# Fitting a nanobody to a helical surface of mixed polarity

A surface that mixes hydrocarbon with charge poses a double problem: a binder must cover the nonpolar side chains without stranding the polar groups between them. Such a site lies on a nucleotidyltransferase family protein from Campylobacter sputorum, where leucine, isoleucine and tyrosine sit among lysines and acidic residues, mostly on helices.

Target sequence: MLTKDDILKYLSEIKPLLQKDGIKEIGLFESYAIGEEETNSDVDLVVFTEKEFLDRLKGIDCILYFENLREKISKDLNKPVDLVKVFQKKN

Starting nanobody: EVQLVESGGGLVQTGDSLRLSCAASGSLSDYFTHAWFRQAPGKQRELVARVVAGGITSYADFAKVRFTISRDTAKQTVYLQMSSLRPEDTAVYYCAVSGVTTEYWGQGTQVTVSS

The two are predicted to dock like this:
Amino acid sequence: MLTKDDILKYLSEIKPLLQKDGIKEIGLFESYAIGEEETNSDVDLVVFTEKEFLDRLKGIDCILYFENLREKISKDLNKPVDLVKVFQKKN
Amino acid sequence: EVQLVESGGGLVQTGDSLRLSCAASGSLSDYFTHAWFRQAPGKQRELVARVVAGGITSYADFAKVRFTISRDTAKQTVYLQMSSLRPEDTAVYYCAVSGVTTEYWGQGTQVTVSS
Repeated sequence: MLTKDDILKYLSEIKPLLQKDGIKEIGLFESYAIGEEETNSDVDLVVFTEKEFLDRLKGIDCILYFENLREKISKDLNKPVDLVKVFQKKN
Repeated sequence: EVQLVESGGGLVQTGDSLRLSCAASGSLSDYFTHAWFRQAPGKQRELVARVVAGGITSYADFAKVRFTISRDTAKQTVYLQMSSLRPEDTAVYYCAVSGVTTEYWGQGTQVTVSS
């Protein structure tokens, strides 16, 4: 059974790779984050990226990037993944 | 960009063991997934085994008991240890690595299991 610790270890190892692509942070939230997950719970992830990421990627490449990321993580963890994107300003 | 070179295939007898190797020209840690696939004549390529970031492994049903995927990060090499080989395991075995938008494949190594 996939645990919160398994997910956190996975995220910690992919985070440097995502940062090379321009993603600032990736985190776990909702049921897995608070330890109330069931065997069939979705894995709810949030990614934080800078506005500069959008400027570097053209529109359709940005959409494809995040869909590829969601699908990749879903396959790697063998769980449905919901990926929420937050674009941060450089203040 | 990485080059992958598989080795260790050959002709063996039913019940034998083989270890396949996949040498990478670069760092395996640059990828989310390291996997072995196989393709028998006239069939679609199918996953055999994979290991992902964090060390989580998964196997196709036919491989769960008989095959083991492992990595040697010092040698930048991925292994597939195959035991109790059967004629239906005859296929070309491919090593693959992947990230978010990238995927690289080796040339394949032939495994032939005689009865």

Numbering is sequential along each chain, rather than by an antibody convention. Every structure and outcome here is computed, and none has been measured in a laboratory.

The starting nanobody is the first lead. Its Phe32, in CDR1, lies among the target's Ile14, Leu17, Leu18, Leu69 and Lys72. CDR2 meets the target's Tyr10, Glu13, Lys75 and Asp76, while CDR3 reaches its Tyr65, Asn68, Leu69 and Lys72. All mutations are in the nanobody, and each mutant is built from and compared with the current lead.

## Ala53Asn and Thr101Val

Ala53Asn with Thr101Val is computed to be strongly unfavorable. In the lead, Ala53 of CDR2 rests against the target's Tyr10, and Thr101 of CDR3 against its Asn68. The mutant has no reliable modelled complex, and neither mutation can be blamed individually.

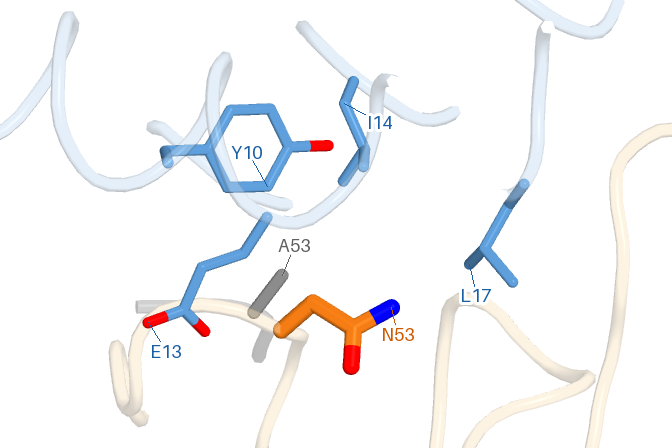
Ala53Asn near target Tyr10, Glu13, Ile14 and Leu17, with the old side chain gray, the new one orange and target residues blue. Only one of the repeated predictions is pictured each time, with dashes for its possible hydrogen bonds; the text goes by what most predictions agree on, which may be fewer bonds.

## Ile56Trp

In CDR2, Ile56Trp is computed to be neutral. Isoleucine only grazes the target's Leu2, Asp6 and Leu77, whereas the broad indole lies firmly against them. The added contact brings no clear gain, so the lead is unchanged.

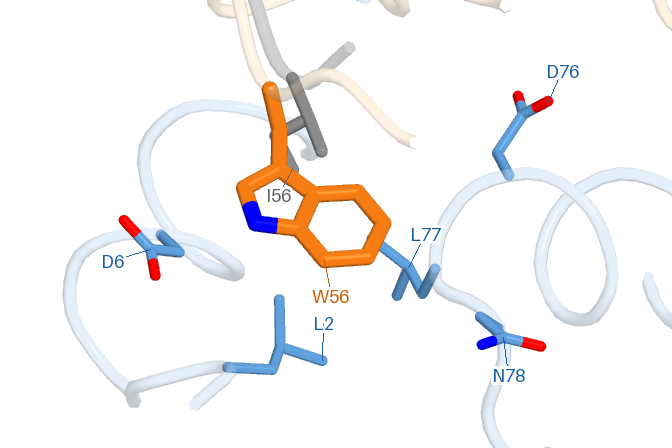
Ile56Trp beside target Leu2, Asp6 and Leu77.

## Arg50Pro

The computed effect of Arg50Pro is severely unfavorable. Arg50, in CDR2, hydrogen bonds to the backbone of target Lys75. Proline cannot donate that bond and also constrains the main chain, either of which may explain why no dependable complex emerges.

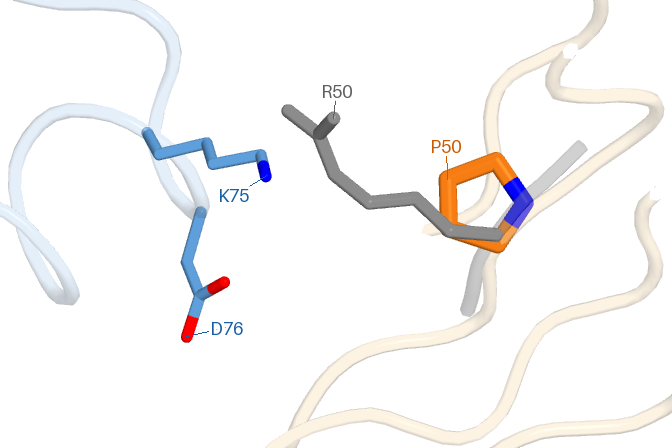
Arg50Pro near target Lys75 and Asp76.

## Arg50Lys

Arg50Lys is computed to be favorable and becomes the current lead. Lysine preserves the bond to the target's Lys75 backbone and adds one to its Asn78. A compact ammonium group on a flexible chain may suit these acceptors better than arginine's flat guanidinium.

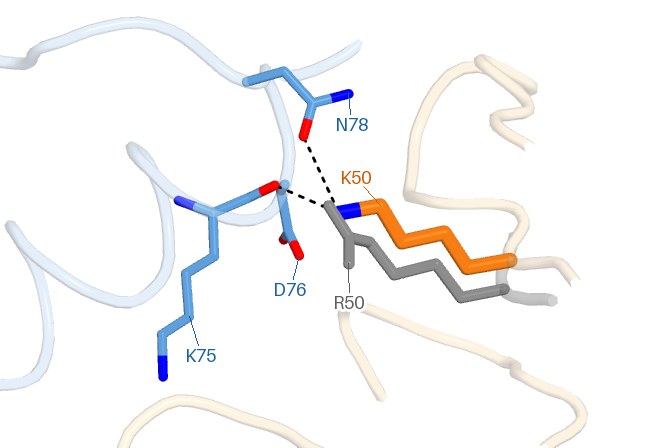
Arg50Lys with target Lys75, Asp76 and Asn78.

## Ala53Ser

Changed alone, as Ala53Ser, position 53 gives an unfavorable computed result. Both side chains touch target Tyr10, but serine's hydroxyl gains no hydrogen bond. It probably pays a cost for leaving water that alanine's methyl avoids.

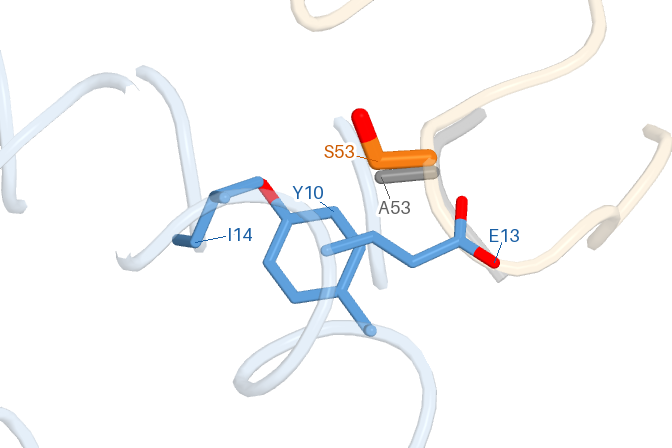
Ala53Ser beside target Tyr10, Glu13 and Ile14.

## Phe32Leu and Val52Ile

Together, Phe32Leu and Val52Ile are computed to be highly unfavorable. The lead's Phe32 occupies the target's nonpolar patch, and its Val52, in CDR2, touches target Tyr10 and Asp76. Both mutations preserve hydrophobicity while altering shape, but with no credible placement for the mutant, the cause remains unresolved.

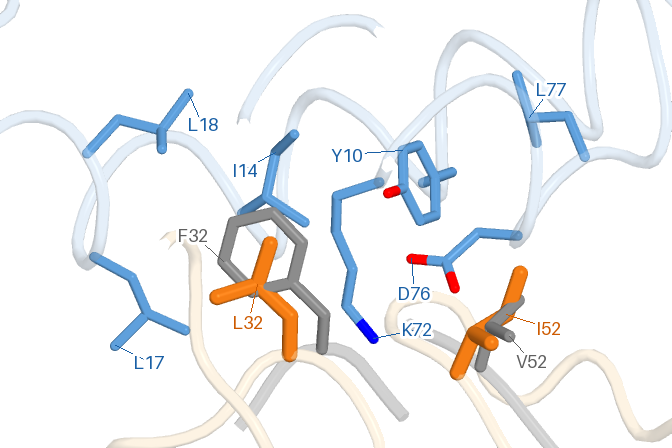
Phe32Leu and Val52Ile near target Tyr10, Ile14, Leu17, Leu18 and Asp76.

## Phe32Tyr

Phe32Tyr is computed to be unfavorable. The ring keeps the target's Ile14, Leu17 and Lys72, but exchanges Leu18 and Leu69 for Tyr10. The nanobody's Val100 also loses contact with target Tyr65, Asn68 and Leu69. Extending the ring with a hydroxyl appears to shift the fit at CDR3's expense.

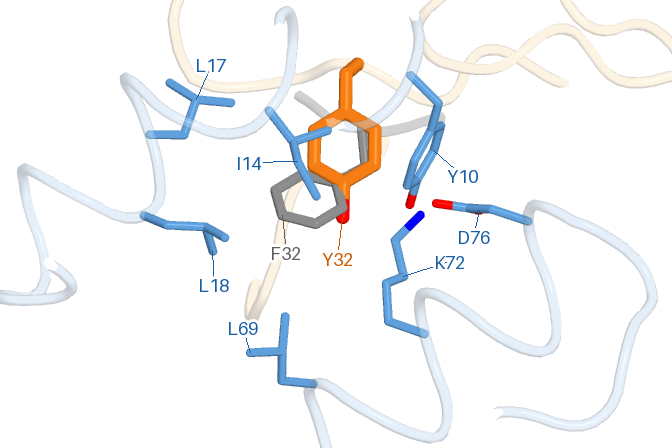
Phe32Tyr among target Tyr10, Ile14, Leu17, Leu18, Leu69 and Lys72.

## Thr33Asn

For Thr33Asn, in CDR1, the computed change is unfavorable. Threonine hydrogen bonds to target Lys72 and Asp76, while asparagine retains only Asp76. The nanobody's Lys50 gains a salt bridge to that aspartate, apparently too little to offset the poorer fit of the longer amide.

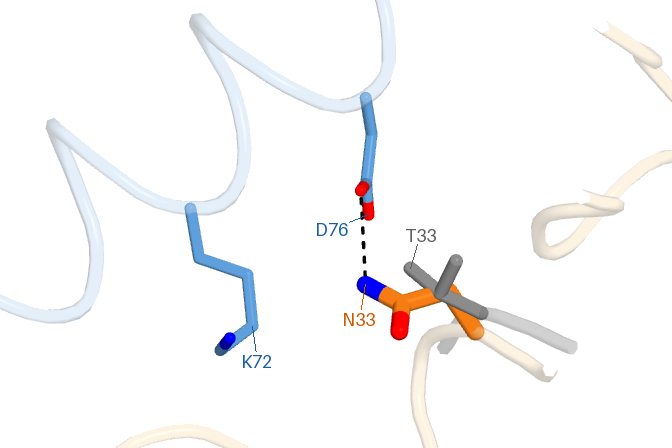
Thr33Asn facing target Lys72 and Asp76.

## Thr33Ser

Thr33Ser is computed to be favorable and is carried forward. Serine keeps the hydrogen bond to target Lys72 and gives up the one to Asp76. Lost bonding cannot itself explain a gain, though removing threonine's methyl may ease local crowding.

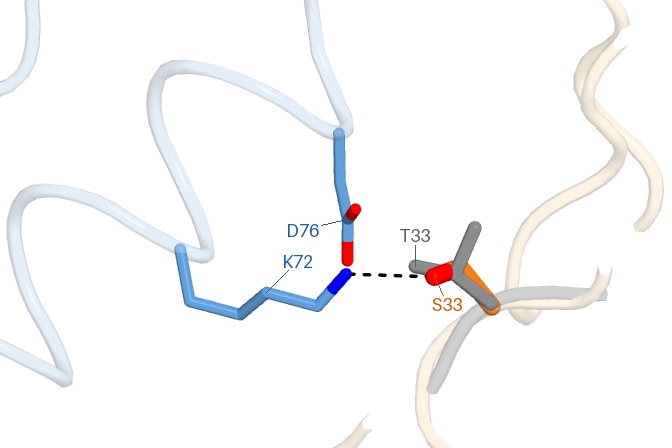
Thr33Ser facing target Lys72 and Asp76.

## Asp30Pro

An unfavorable effect is computed for Asp30Pro in CDR1. Aspartate brushes the target's Leu17 and Lys20, and proline only Leu17. Such faint contacts explain little, but the mutant may lose attraction to the lysine or restrict the loop's shape.

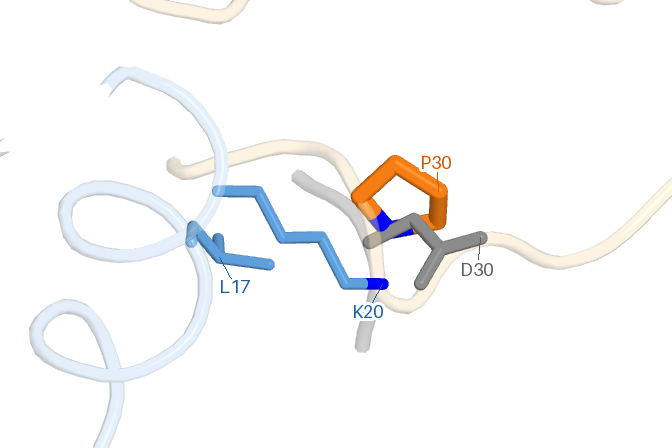
Asp30Pro near target Leu17 and Lys20.

## Phe32Thr and Ile56Trp

Phe32Thr combined with Ile56Trp is computed to be favorable, giving a new current lead. Of phenylalanine's partners on the target, Thr32 keeps only Ile14, but it adds a hydrogen bond to Asp76. Where Ile56 met only target Asp6, Trp56 also covers Leu2, Leu77 and Asn78.

Elsewhere, the nanobody's Lys50 now lies against target Asp76 and bonds to its backbone and to Asn78. Its Ser33 loses the bond to target Lys72, and its Thr101 leaves target Asn68. The interface seems to shift toward CDR2. Trp56 was neutral in an earlier background and Thr32 is untested alone, so the credit belongs to the pair.

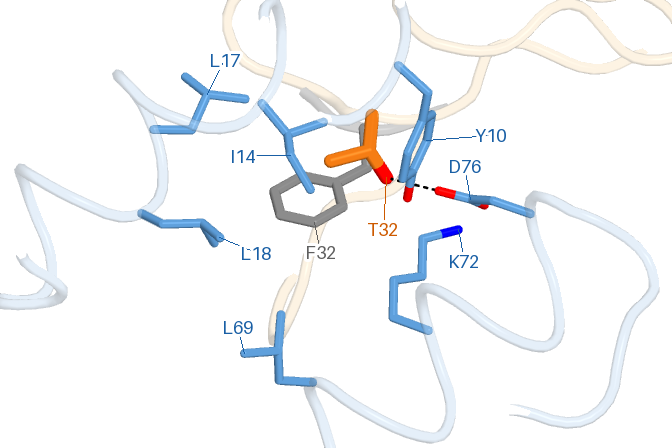
Phe32Thr with target Ile14, Leu17, Leu18, Leu69, Lys72 and Asp76.

## Gly54Asn

Gly54Asn is computed to be sharply unfavorable. In CDR2, Gly54 hydrogen bonds through its backbone to target Glu13. The mutant cannot be placed reliably, perhaps because this close approach needs glycine's small size or backbone freedom.

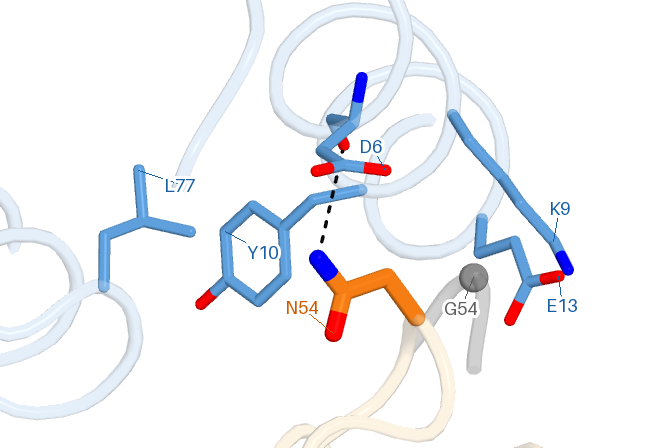
Gly54Asn near target Lys9, Tyr10 and Glu13.

## Val100Leu

Computed as neutral, Val100Leu is not adopted. This CDR3 side chain trades the target's Asn68 and Leu69 for Leu17 and Leu18. Meanwhile, the nanobody's Thr32 gains a hydrogen bond to target Lys72, and its Lys50 loses packing against target Asp76. The exchanges appear to cancel.

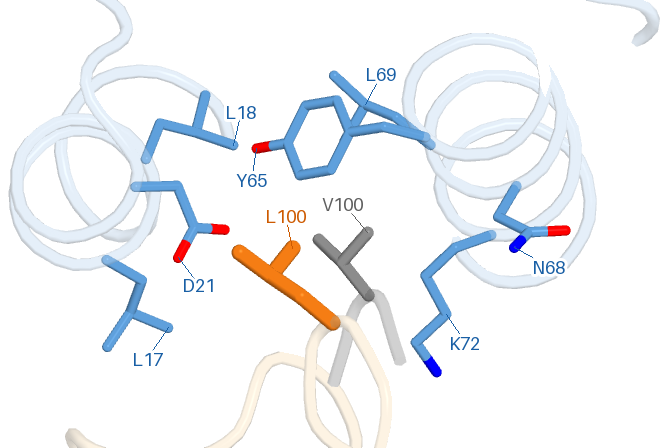
Val100Leu among target Leu17, Leu18, Asn68 and Leu69.

## Gly54Glu and Ser98Asn

The pairing of Gly54Glu with Ser98Asn is computed to be very unfavorable, leaving no trustworthy complex. In the lead, Gly54 bonds to target Glu13, and Ser98 of CDR3 to target Lys72. Glutamate would bring bulk and like charge toward Glu13, although Asn98 may also contribute.

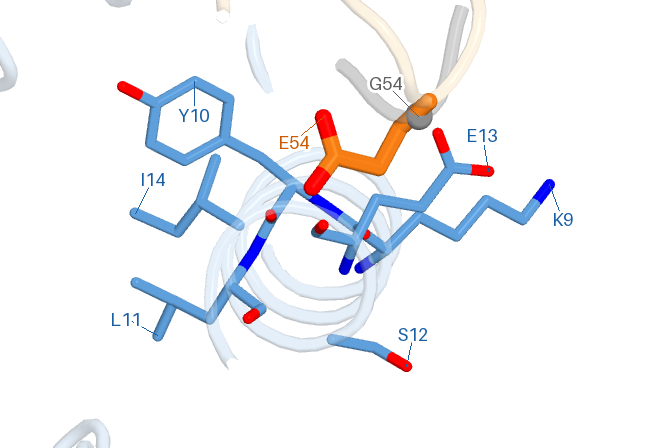
Gly54Glu, overlaid on the lead's pose, near target Lys9, Tyr10, Glu13 and Ile14.

## Tyr31Arg

Tyr31Arg, in CDR1, has a strongly unfavorable computed effect, with the mutant's position left uncertain. Tyrosine only skims target Leu17, so direct contact does not explain the loss. The ring may instead support the loop's conformation.

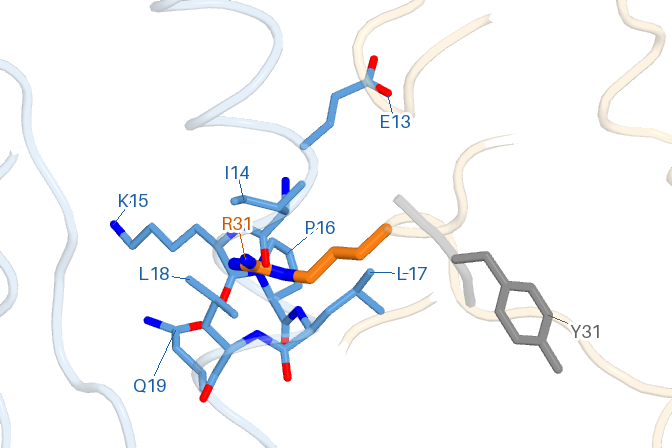
Tyr31Arg, overlaid on the lead's pose, near target Ile14, Pro16 and Leu17.

## Ala53Trp and Ser58Leu

Ala53Trp with Ser58Leu is computed to be heavily unfavorable and yields no convincing complex. Tryptophan may crowd target Tyr10, where alanine fits, while leucine removes the hydrogen bond from Ser58 of CDR2 to target Asn78. Their effects cannot be separated.

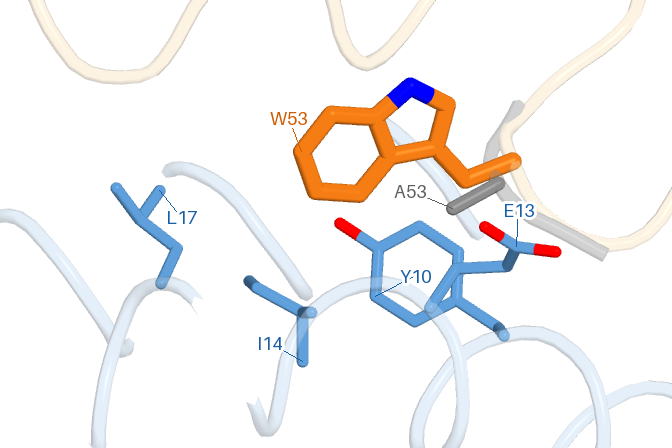
Ala53Trp near target Tyr10, Glu13, Ile14 and Leu17.

## Ser33Asp

The computed outcome of Ser33Asp is markedly unfavorable, with no well-defined complex. In the current lead, Ser33 makes only glancing contact with target Lys72 and Asp76. A carboxylate could attract the lysine, but crowding and repulsion from Asp76 plausibly dominate.

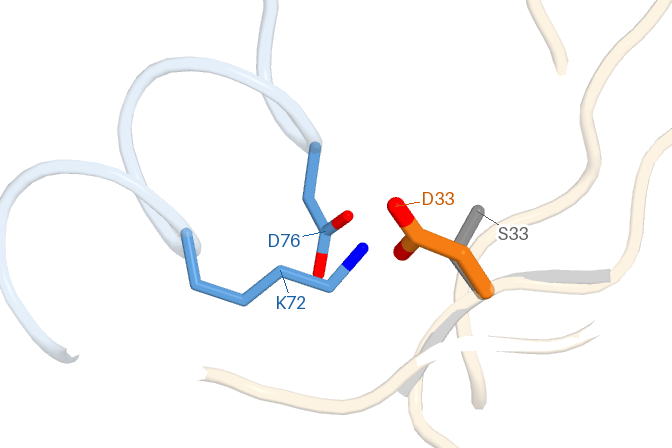
Ser33Asp, overlaid on the lead's pose, beside target Lys72 and Asp76.

## Lys50Arg and Trp56Ile

Restoring two starting residues, Lys50Arg and Trp56Ile, is computed to be unfavorable. Arginine loses lysine's bonds to the target's Lys75, Asp76 and Asn78, merely grazing Lys75. Isoleucine keeps target Asp6 but releases Leu2, Leu77 and Asn78, and the nanobody's Ser58 loses its bond to target Asn78. This suggests that the CDR2 network matters, without dividing the loss between the mutations.

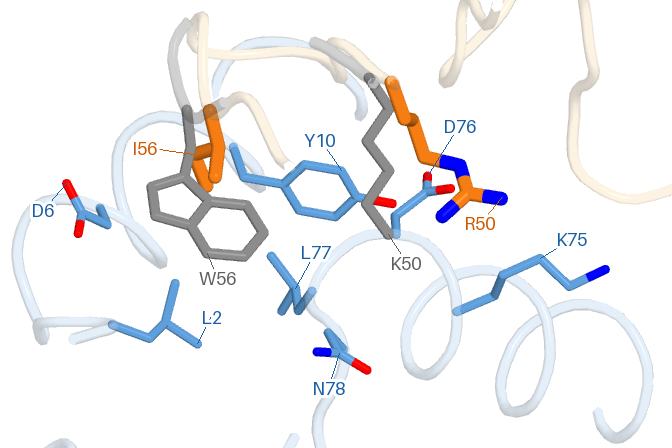
Trp56Ile and Lys50Arg with target Leu2, Asp6, Lys75, Asp76, Leu77 and Asn78.

## The resulting design

The best design carries Phe32Thr, Thr33Ser, Arg50Lys and Ile56Trp. It is computed to be far more favorable than the start, with a confidently predicted interface.

Final nanobody: EVQLVESGGGLVQTGDSLRLSCAASGSLSDYTSHAWFRQAPGKQRELVAKVVAGGWTSYADFAKVRFTISRDTAKQTVYLQMSSLRPEDTAVYYCAVSGVTTEYWGQGTQVTVSS

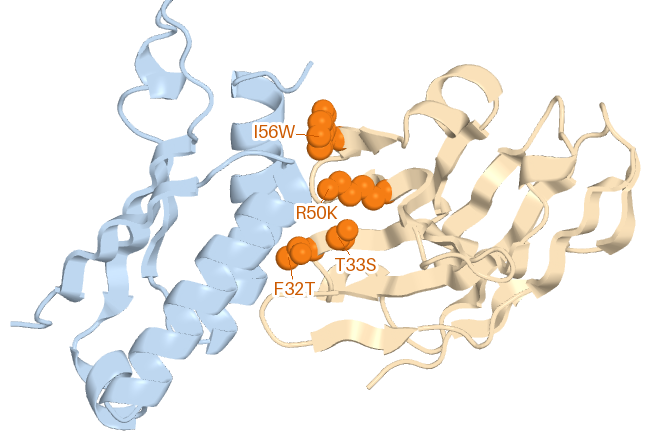
The final complex, with the target pale blue, the nanobody pale orange and side chains that differ from the start as orange spheres.

## What the predictions favor at this site

CDR2 carries most of the modelled interface. The predictions favor lysine at nanobody position 50, donating hydrogen bonds along the target's Lys75 to Asn78 stretch, with Ser58 also bonding to Asn78. Nearby, the nanobody's small nonpolar Val52 and Ala53 meet target Tyr10, and its Gly54 offers a bare backbone to target Glu13. Tryptophan at 56 covers target Leu2, Asp6 and Leu77, though its benefit is seen only alongside other changes.

In CDR1, the favored residues are small and uncharged: serine at 33 and, when paired with Trp56, threonine at 32, which spans target Ile14 and Asp76. In CDR3, Ser98 supplies a hydroxyl to target Lys72, while position 100 accepts valine or leucine against the target's nonpolar patch.

The predictions argue against proline at nanobody positions 30 and 50, arginine at 31, tyrosine at 32, an amide or acid at 33, a hydroxyl at 53, and probably any side chain at 54. Overall, they favor well-placed hydrogen bonds and a close fit over simply adding contact area.